# Fitting a helical minibinder to oxidized purine nucleoside triphosphate hydrolase

The target, oxidized purine nucleoside triphosphate hydrolase, presents a site where aromatic rings and aliphatic side chains lie among charged groups and glycine-containing loops. A binder must cover the greasy surfaces without stranding polar groups that give up their water. Here a 64-residue minibinder with three helices is mutated step by step, always starting from the current lead, the best design so far. All structures and outcomes come from a predictive model, and real binding may differ.

Target sequence: MNQKLKKLTLIMIVKQAERQVLLGMKKRGFGEGWWNGFGGKVQEGESIAECAKRETQEECGLVMEEYYQIGHMLFEFVGDPVLLDVTVFRCDKYSGAVTESEEMRPKWFSFDEVPFDKMWPDDKLWYPLLFKNQKFKADYLFEGHHKILRENIVHVDQFD

Starting binder: MTEEERKEEFQANYPISLRRLEALASESPEDEEDEEKINEAFKAGNPEEFEKYADRFLERNRNQ

Modelled complex:
Amino acid sequence: MNQKLKKLTLIMIVKQAERQVLLGMKKRGFGEGWWNGFGGKVQEGESIAECAKRETQEECGLVMEEYYQIGHMLFEFVGDPVLLDVTVFRCDKYSGAVTESEEMRPKWFSFDEVPFDKMWPDDKLWYPLLFKNQKFKADYLFEGHHKILRENIVHVDQFD
Amino acid sequence: MTEEERKEEFQANYPISLRRLEALASESPEDEEDEEKINEAFKAGNPEEFEKYADRFLERNRNQ
């Protein structure tokens, strides 16, 4: 099988007691005006955990003090050997002040007010697990630009 | 289906393609040009223009 993994991070900063999650509105690039967690592509010479810390500070100004993997998402597209391999981190302990960057305008959202209609379409499927602080794996198969052929999201006890 | 309803359906379903394009993007002038066209088509609710430039973008980038 001739597959290639494009490694990415996604960081979800959560205040569980207040039932809030920090999202950023994308100020430029693909999905401008839409909300997401923080993250990006893993660079050569850095670990995926180092990437997560770097991207968080660059995009919202926060320094993650304690964070852990909460999810793994794999996006496959029919006829394309490239898969998106997303490691999802959750952070409950950080320092610094939330700061607008050139790429993102951060805002805290109540769990009940997350703007799913202005977010990637898969987010509504796994955010419930995130809010319960449950580890998850997700696998998606798409055809073309919008057709979902398969969705599988499951709670897991650990990542391998 | 009204034009507003068609646009809402498009904008609800196509963002997975935007996620894919972002993951594959380089900083080349060709990628920047296509990004502008793709974003304009997305905001306007124009699937034909979106797919035209998204397909060109993907063909250039997915095997890098």

## Step 1: Y14S, L21E and D55T

In the starting binder, Y14 on helix 1 lies against target H145 and H146 and hydrogen-bonds to the latter. L21, on the same helix, touches target F30, while D55 on helix 3 hydrogen-bonds to target H145.

The triple mutant is a far poorer predicted binder. S14 and T55 only graze the histidine loop, although E21 keeps the F30 contact and adds a hydrogen bond to H145. Uncovering the histidines is a plausible cost, but the mutations cannot be judged separately.

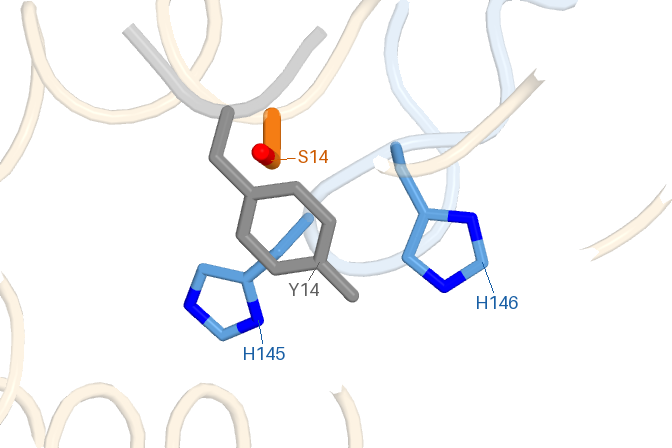
Y14S beside target H145 and H146, with the old side chain in gray, the new one in orange and target residues in blue. Each close-up shows one of several predicted models, with close polar atoms joined by dashes; the discussion ignores those that don't recur across predictions.

## Step 2: R19A and E51Q

Binder R19, on helix 1, rests against target F75 and W120 and forms a salt bridge with D122. E51, on helix 3, touches target H145.

Predicted affinity decreases sharply. Q51 still meets H145, but A19 hardly reaches target L84 and W120. Arginine offers a long stem for packing and a charged tip for pairing, and losing both is the likelier cause.

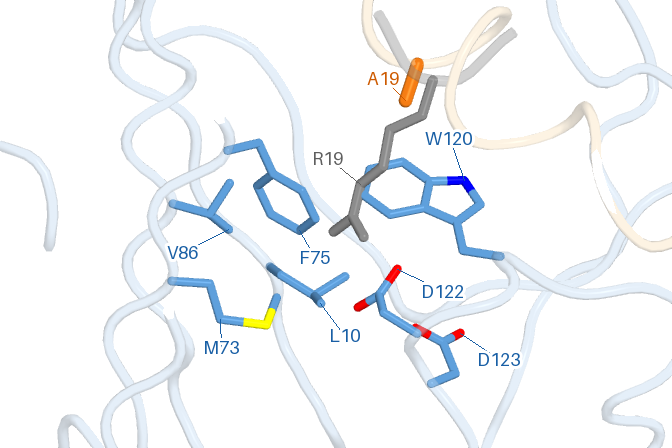
R19A among target residues including F75, W120 and D122.

## Step 3: N13D, R20L and E32R

On helix 1, N13 touches target H146, and R20 lies on target F77 while pairing with D80. The binder's E32, on helix 2, has no lasting target contact.

This combination is computed to be unfavorable. D13 makes a backbone hydrogen bond to H146, R32 stays unengaged, and L20 contacts F77, D80 and V82. Leucine cannot balance the charge of D80, which may contribute, as may binder Y14 shifting off the histidines.

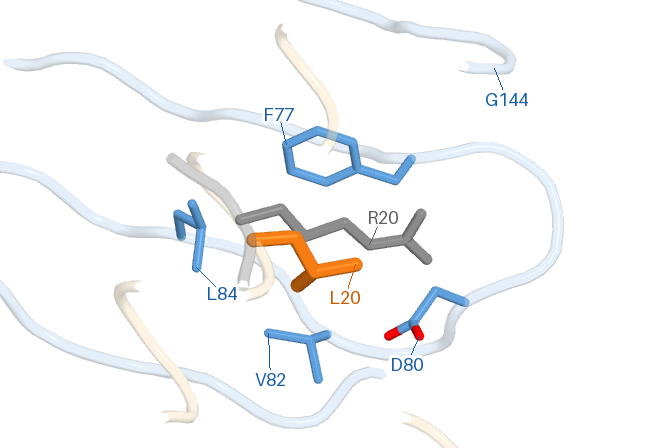
R20L near target F77, D80 and V82.

## Step 4: S17R, E35K and F42H

S17, on helix 1, sits against target H145 and hydrogen-bonds to it. On helix 2, E35 touches target G29 and F30, and F42 meets target W34.

The result is expected to be a much weaker binder. The model cannot place it reliably, so its contacts offer no explanation. Arginine might crowd the space that suits serine, but that is conjecture.

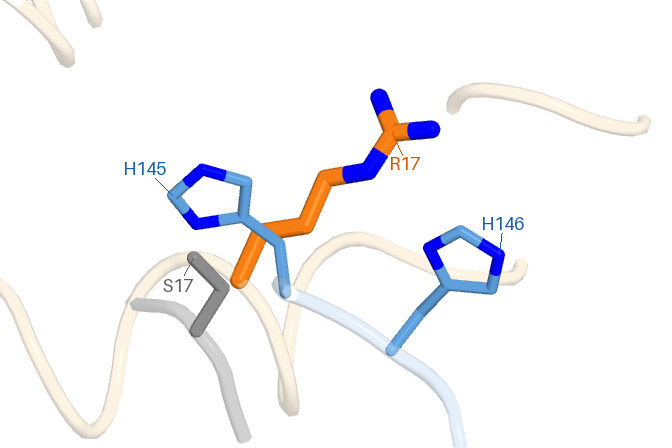
S17R with target H145 and H146.

## Step 5: R19M and L58S

Methionine replaces the arginine that spans target F75, W120 and D122. Serine replaces L58 on helix 3, which only brushes target H145.

Predicted affinity is lower. M19 fits against F75, L84 and W120, while S58 has no persistent target contact. Packing survives without the salt bridge, suggesting that charge matters at position 19, though L58S could also disturb the binder's fold.

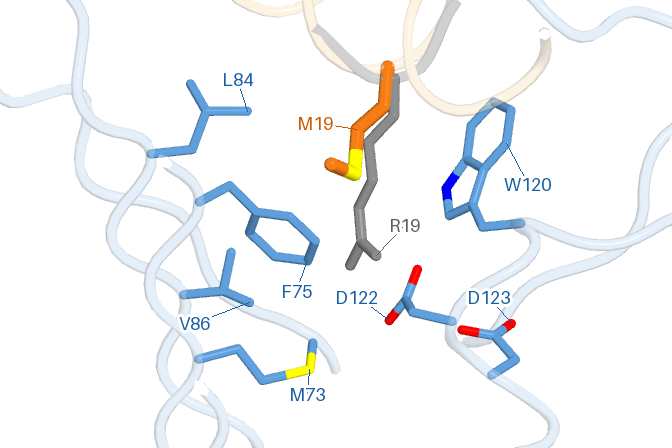
R19M near target F75, L84, W120 and D122.

## Step 6: E3P, I16G and R62H

On helix 1, E3 makes no regular target contact, whereas I16 nestles against target F75 and F142. R62, on helix 3, touches target D80.

Together these give a poorer predicted binder. P3 remains off the interface and H62 hydrogen-bonds to D80, but G16 makes only glancing contacts. Glycine probably leaves a gap beside the aromatic rings, and both it and proline can destabilize helices.

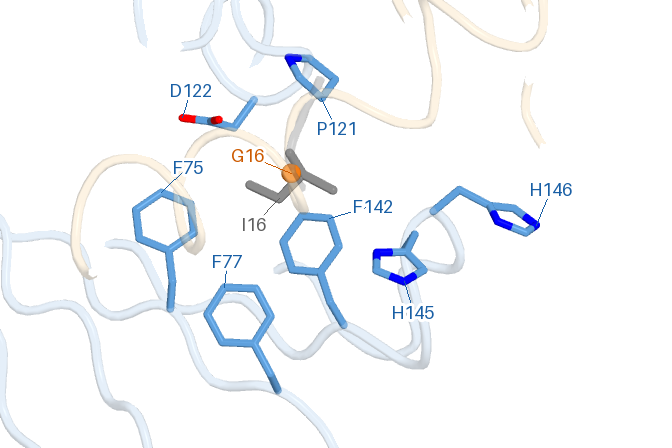
I16G near target F75, F77 and F142.

## Step 7: E51Y

This single mutation puts an aromatic ring where binder E51 touches target H145.

Predicted affinity decreases. Y51 also contacts H145, but binder Y14 loses its hydrogen bond to H146. The ring may unsettle the arrangement around the histidines without adding useful packing.

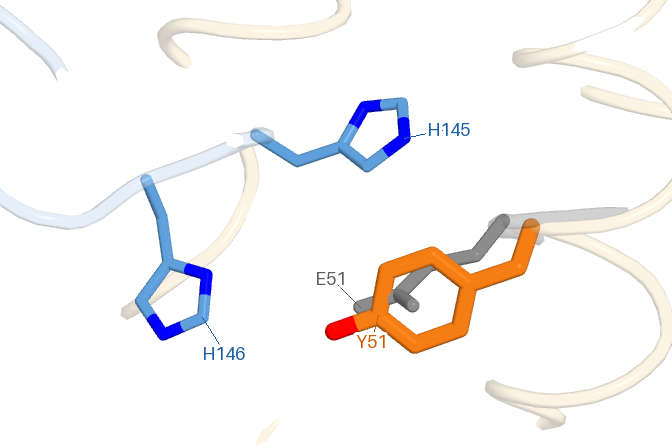
E51Y beside target H145 and H146.

## Step 8: E51D

The same glutamate beside target H145 is now shortened by one carbon, keeping its charge.

The change is computed to be unfavorable. D51 still touches H145, and the contacts do not explain the difference. With the tyrosine result, it suggests that both reach and charge may matter here.

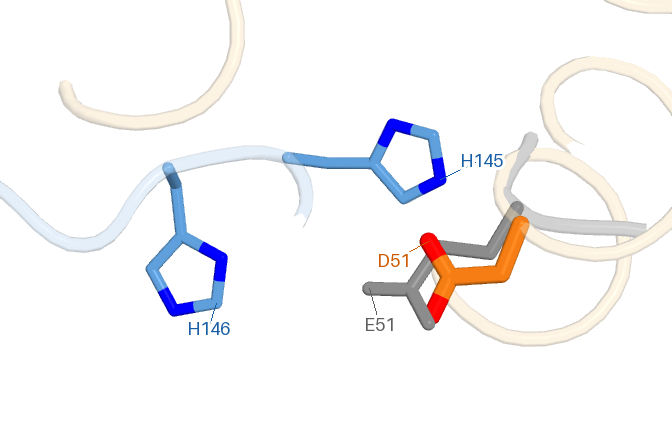
E51D beside target H145 and H146.

## Step 9: F50S

Binder F50, on helix 3, leans against target H145.

The serine variant is a far poorer predicted binder. S50 loses touch with the target, and binder Y14 lets go of H146. That second effect suggests the phenylalanine supports neighboring binder residues as well as covering H145.

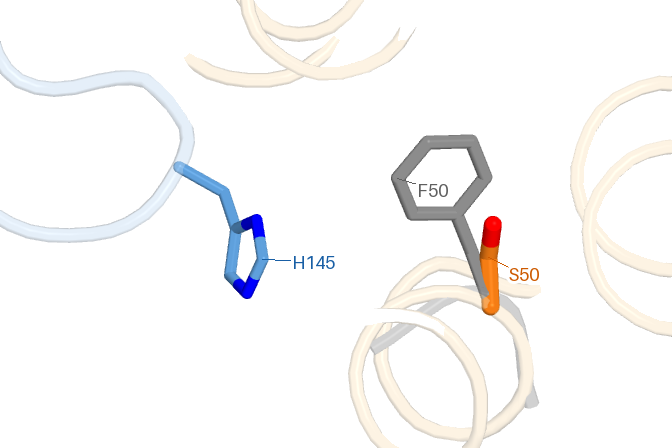
F50S with target H145.

## Step 10: N39V and F42W

The starting design is still the current lead. On its helix 2, N39 hydrogen-bonds to the backbone of target G29, and F42 contacts target W34.

Predicted affinity increases, and the double mutant becomes the current lead. V39 packs against G29 and F30, W42 stays on W34, and binder E35 gains a hydrogen bond to the F30 backbone. Closer nonpolar coverage of this loop seems to outweigh the lost asparagine bond and F50's lapsed contact with H145, though neither mutation is tested alone.

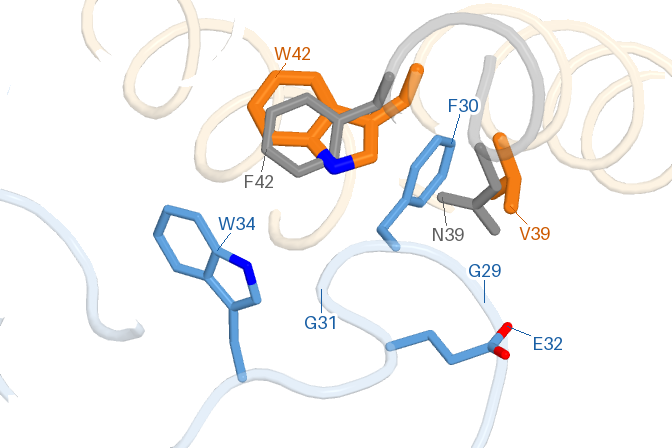
N39V and F42W near target G29, F30 and W34.

## Step 11: P15A

Binder P15 sits within helix 1, against target W34, W120 and P121.

The alanine variant is expected to be a stronger binder and takes over as the current lead. A15 touches the same residues, so the explanation may lie in the backbone: alanine restores the amide hydrogen that proline lacks and favors a regular helix.

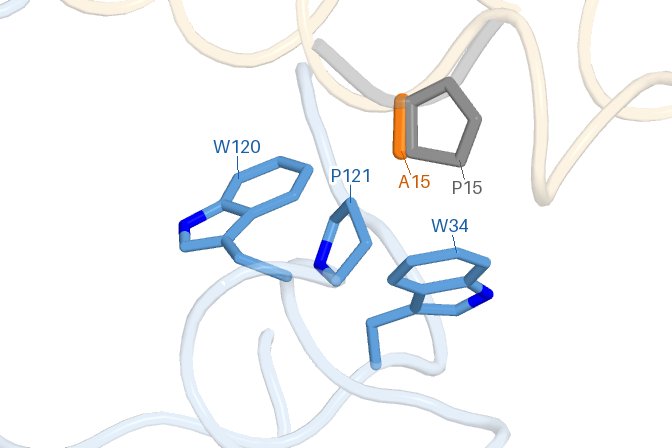
P15A against target W34, W120 and P121.

## Step 12: Y14L

In the current lead, Y14 packs against target H145 and H146.

Predicted affinity is much lower with leucine. L14 still reaches both histidines, while binder I16 loses contact with target F77. A flat aromatic ring probably fits the histidines in a way that leucine, or the earlier serine, cannot.

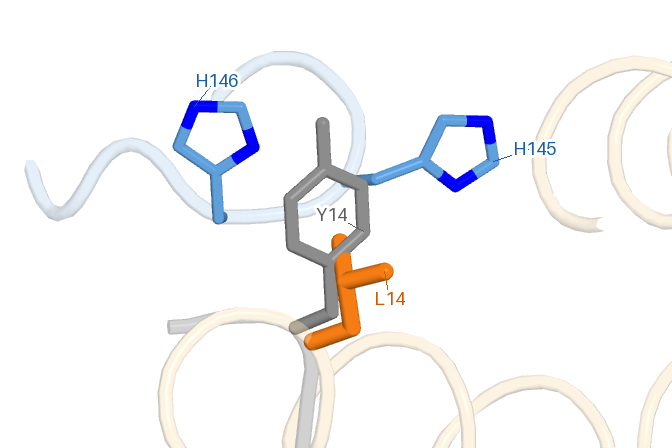
Y14L beside target H145 and H146.

## Step 13: A12Q, L18I and L21M

All three positions lie on helix 1. A12 skims target P121, L18 contacts target F30 and W120, and L21 rests on F30.

This set is computed to be favorable and is carried forward as the current lead. Q12 reaches target W34 and hydrogen-bonds to the D117 backbone, while I18 and M21 keep their predecessors' partners. Binder F50 also returns to H145. Glutamine's reach is an attractive explanation, but a better nonpolar fit around F30 could matter too.

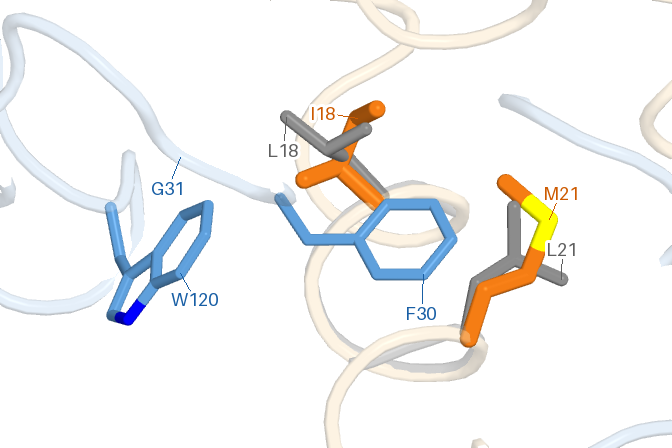
L18I and L21M near target F30, G31 and W120.

## Step 14: E35Y and F50L

Binder E35 lies against target G29 and F30 and hydrogen-bonds to the F30 backbone. F50 touches target H145.

Predicted affinity decreases steeply. Y35 keeps the packing without the hydrogen bond, L50 falls short of the target, and binder F57 leaves F30. Either mutation could be responsible, although the loss at position 50 echoes F50S.

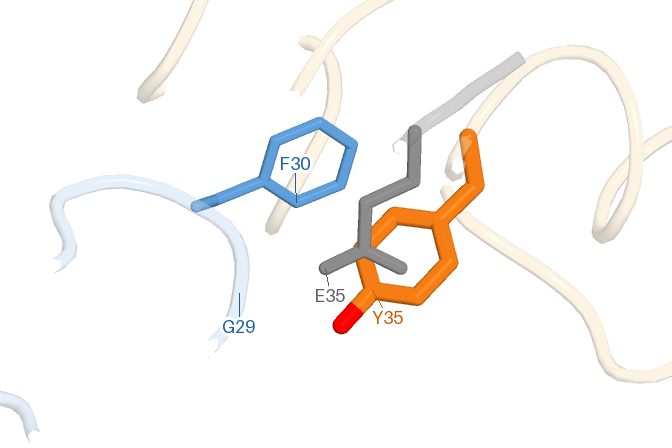
E35Y beside target G29 and F30.

## Step 15: E22I

On helix 1, E22 forms a salt bridge with target K26, touches F30 and makes a backbone hydrogen bond to K41.

The mutant is expected to be a weaker binder. I22 packs against target F30 and W120, but both polar links disappear. Added hydrophobic contact apparently does not compensate for leaving K26 without its partner.

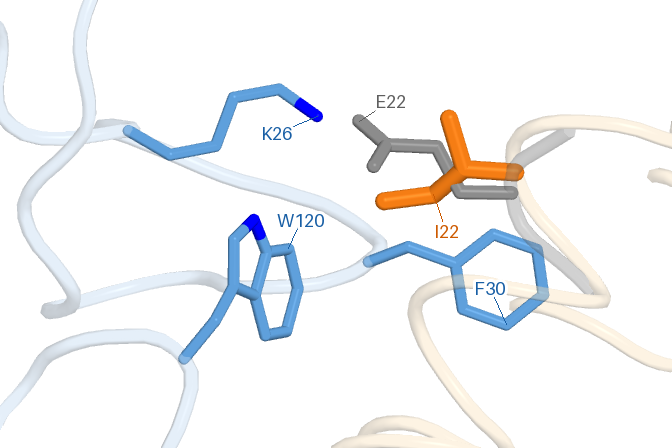
E22I near target K26, F30 and W120.

## Step 16: R19F and A25D

Binder R19 still links target F75, W120 and D122. A25, in the loop after helix 1, makes a backbone hydrogen bond to target K41.

Predicted affinity is lower. D25 keeps that bond and touches target F30, while F19 packs against F75, L84 and W120. As with alanine and methionine, the D122 salt bridge is gone, a likely shared cost, although each replacement came with another mutation.

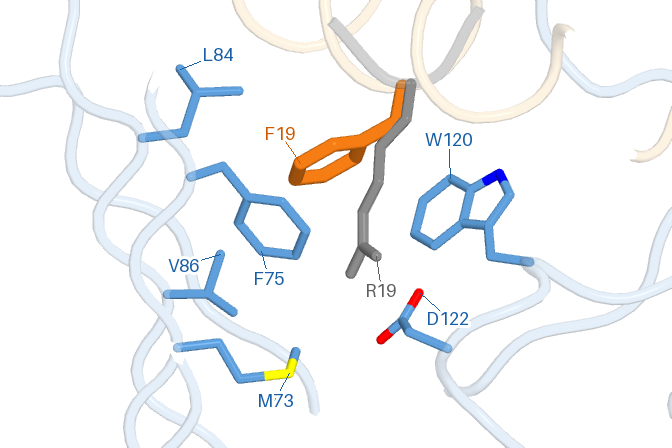
R19F among target F75, L84, W120 and D122.

## What this target wants from a binder

The best design is the lead from step 13, carrying A12Q, P15A, L18I, L21M, N39V and F42W. Its modelled interface is confident, and its predicted affinity is far higher than that of the starting binder.

Final binder: MTEEERKEEFQQNYAISIRRMEALASESPEDEEDEEKIVEAWKAGNPEEFEKYADRFLERNRNQ

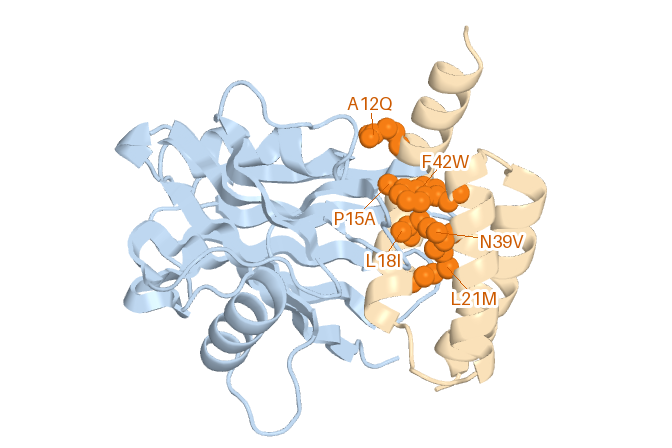
The final complex, with the target in pale blue, the binder in pale orange and side chains that differ from the start as orange spheres.

The predictions favor a helix 1 that combines nonpolar packing with matched charges. Binder A15 fits against target W34 and W120, I16 meets F75, F77 and F142, and I18 and M21 cover F30. Binder R19, R20 and E22 pair with target D122, D80 and K26, respectively, with the most direct evidence for E22.

At target H145 and H146, the model prefers aromatic binder residues at 14 and 50 and glutamate at 51. The hydrogen bonds of binder S17 and D55 look worth keeping, though neither is tested alone. Around target G29, F30 and W34, it favors binder V39 with W42, alongside the hydrogen-bonding E35 and a Q12 long enough to reach the target's D117 backbone.

The predictions argue against proline at 15, stripping the side chain from 16, replacing the rings at 14 or 50 with serine or leucine, and trading salt bridges for hydrophobic contact.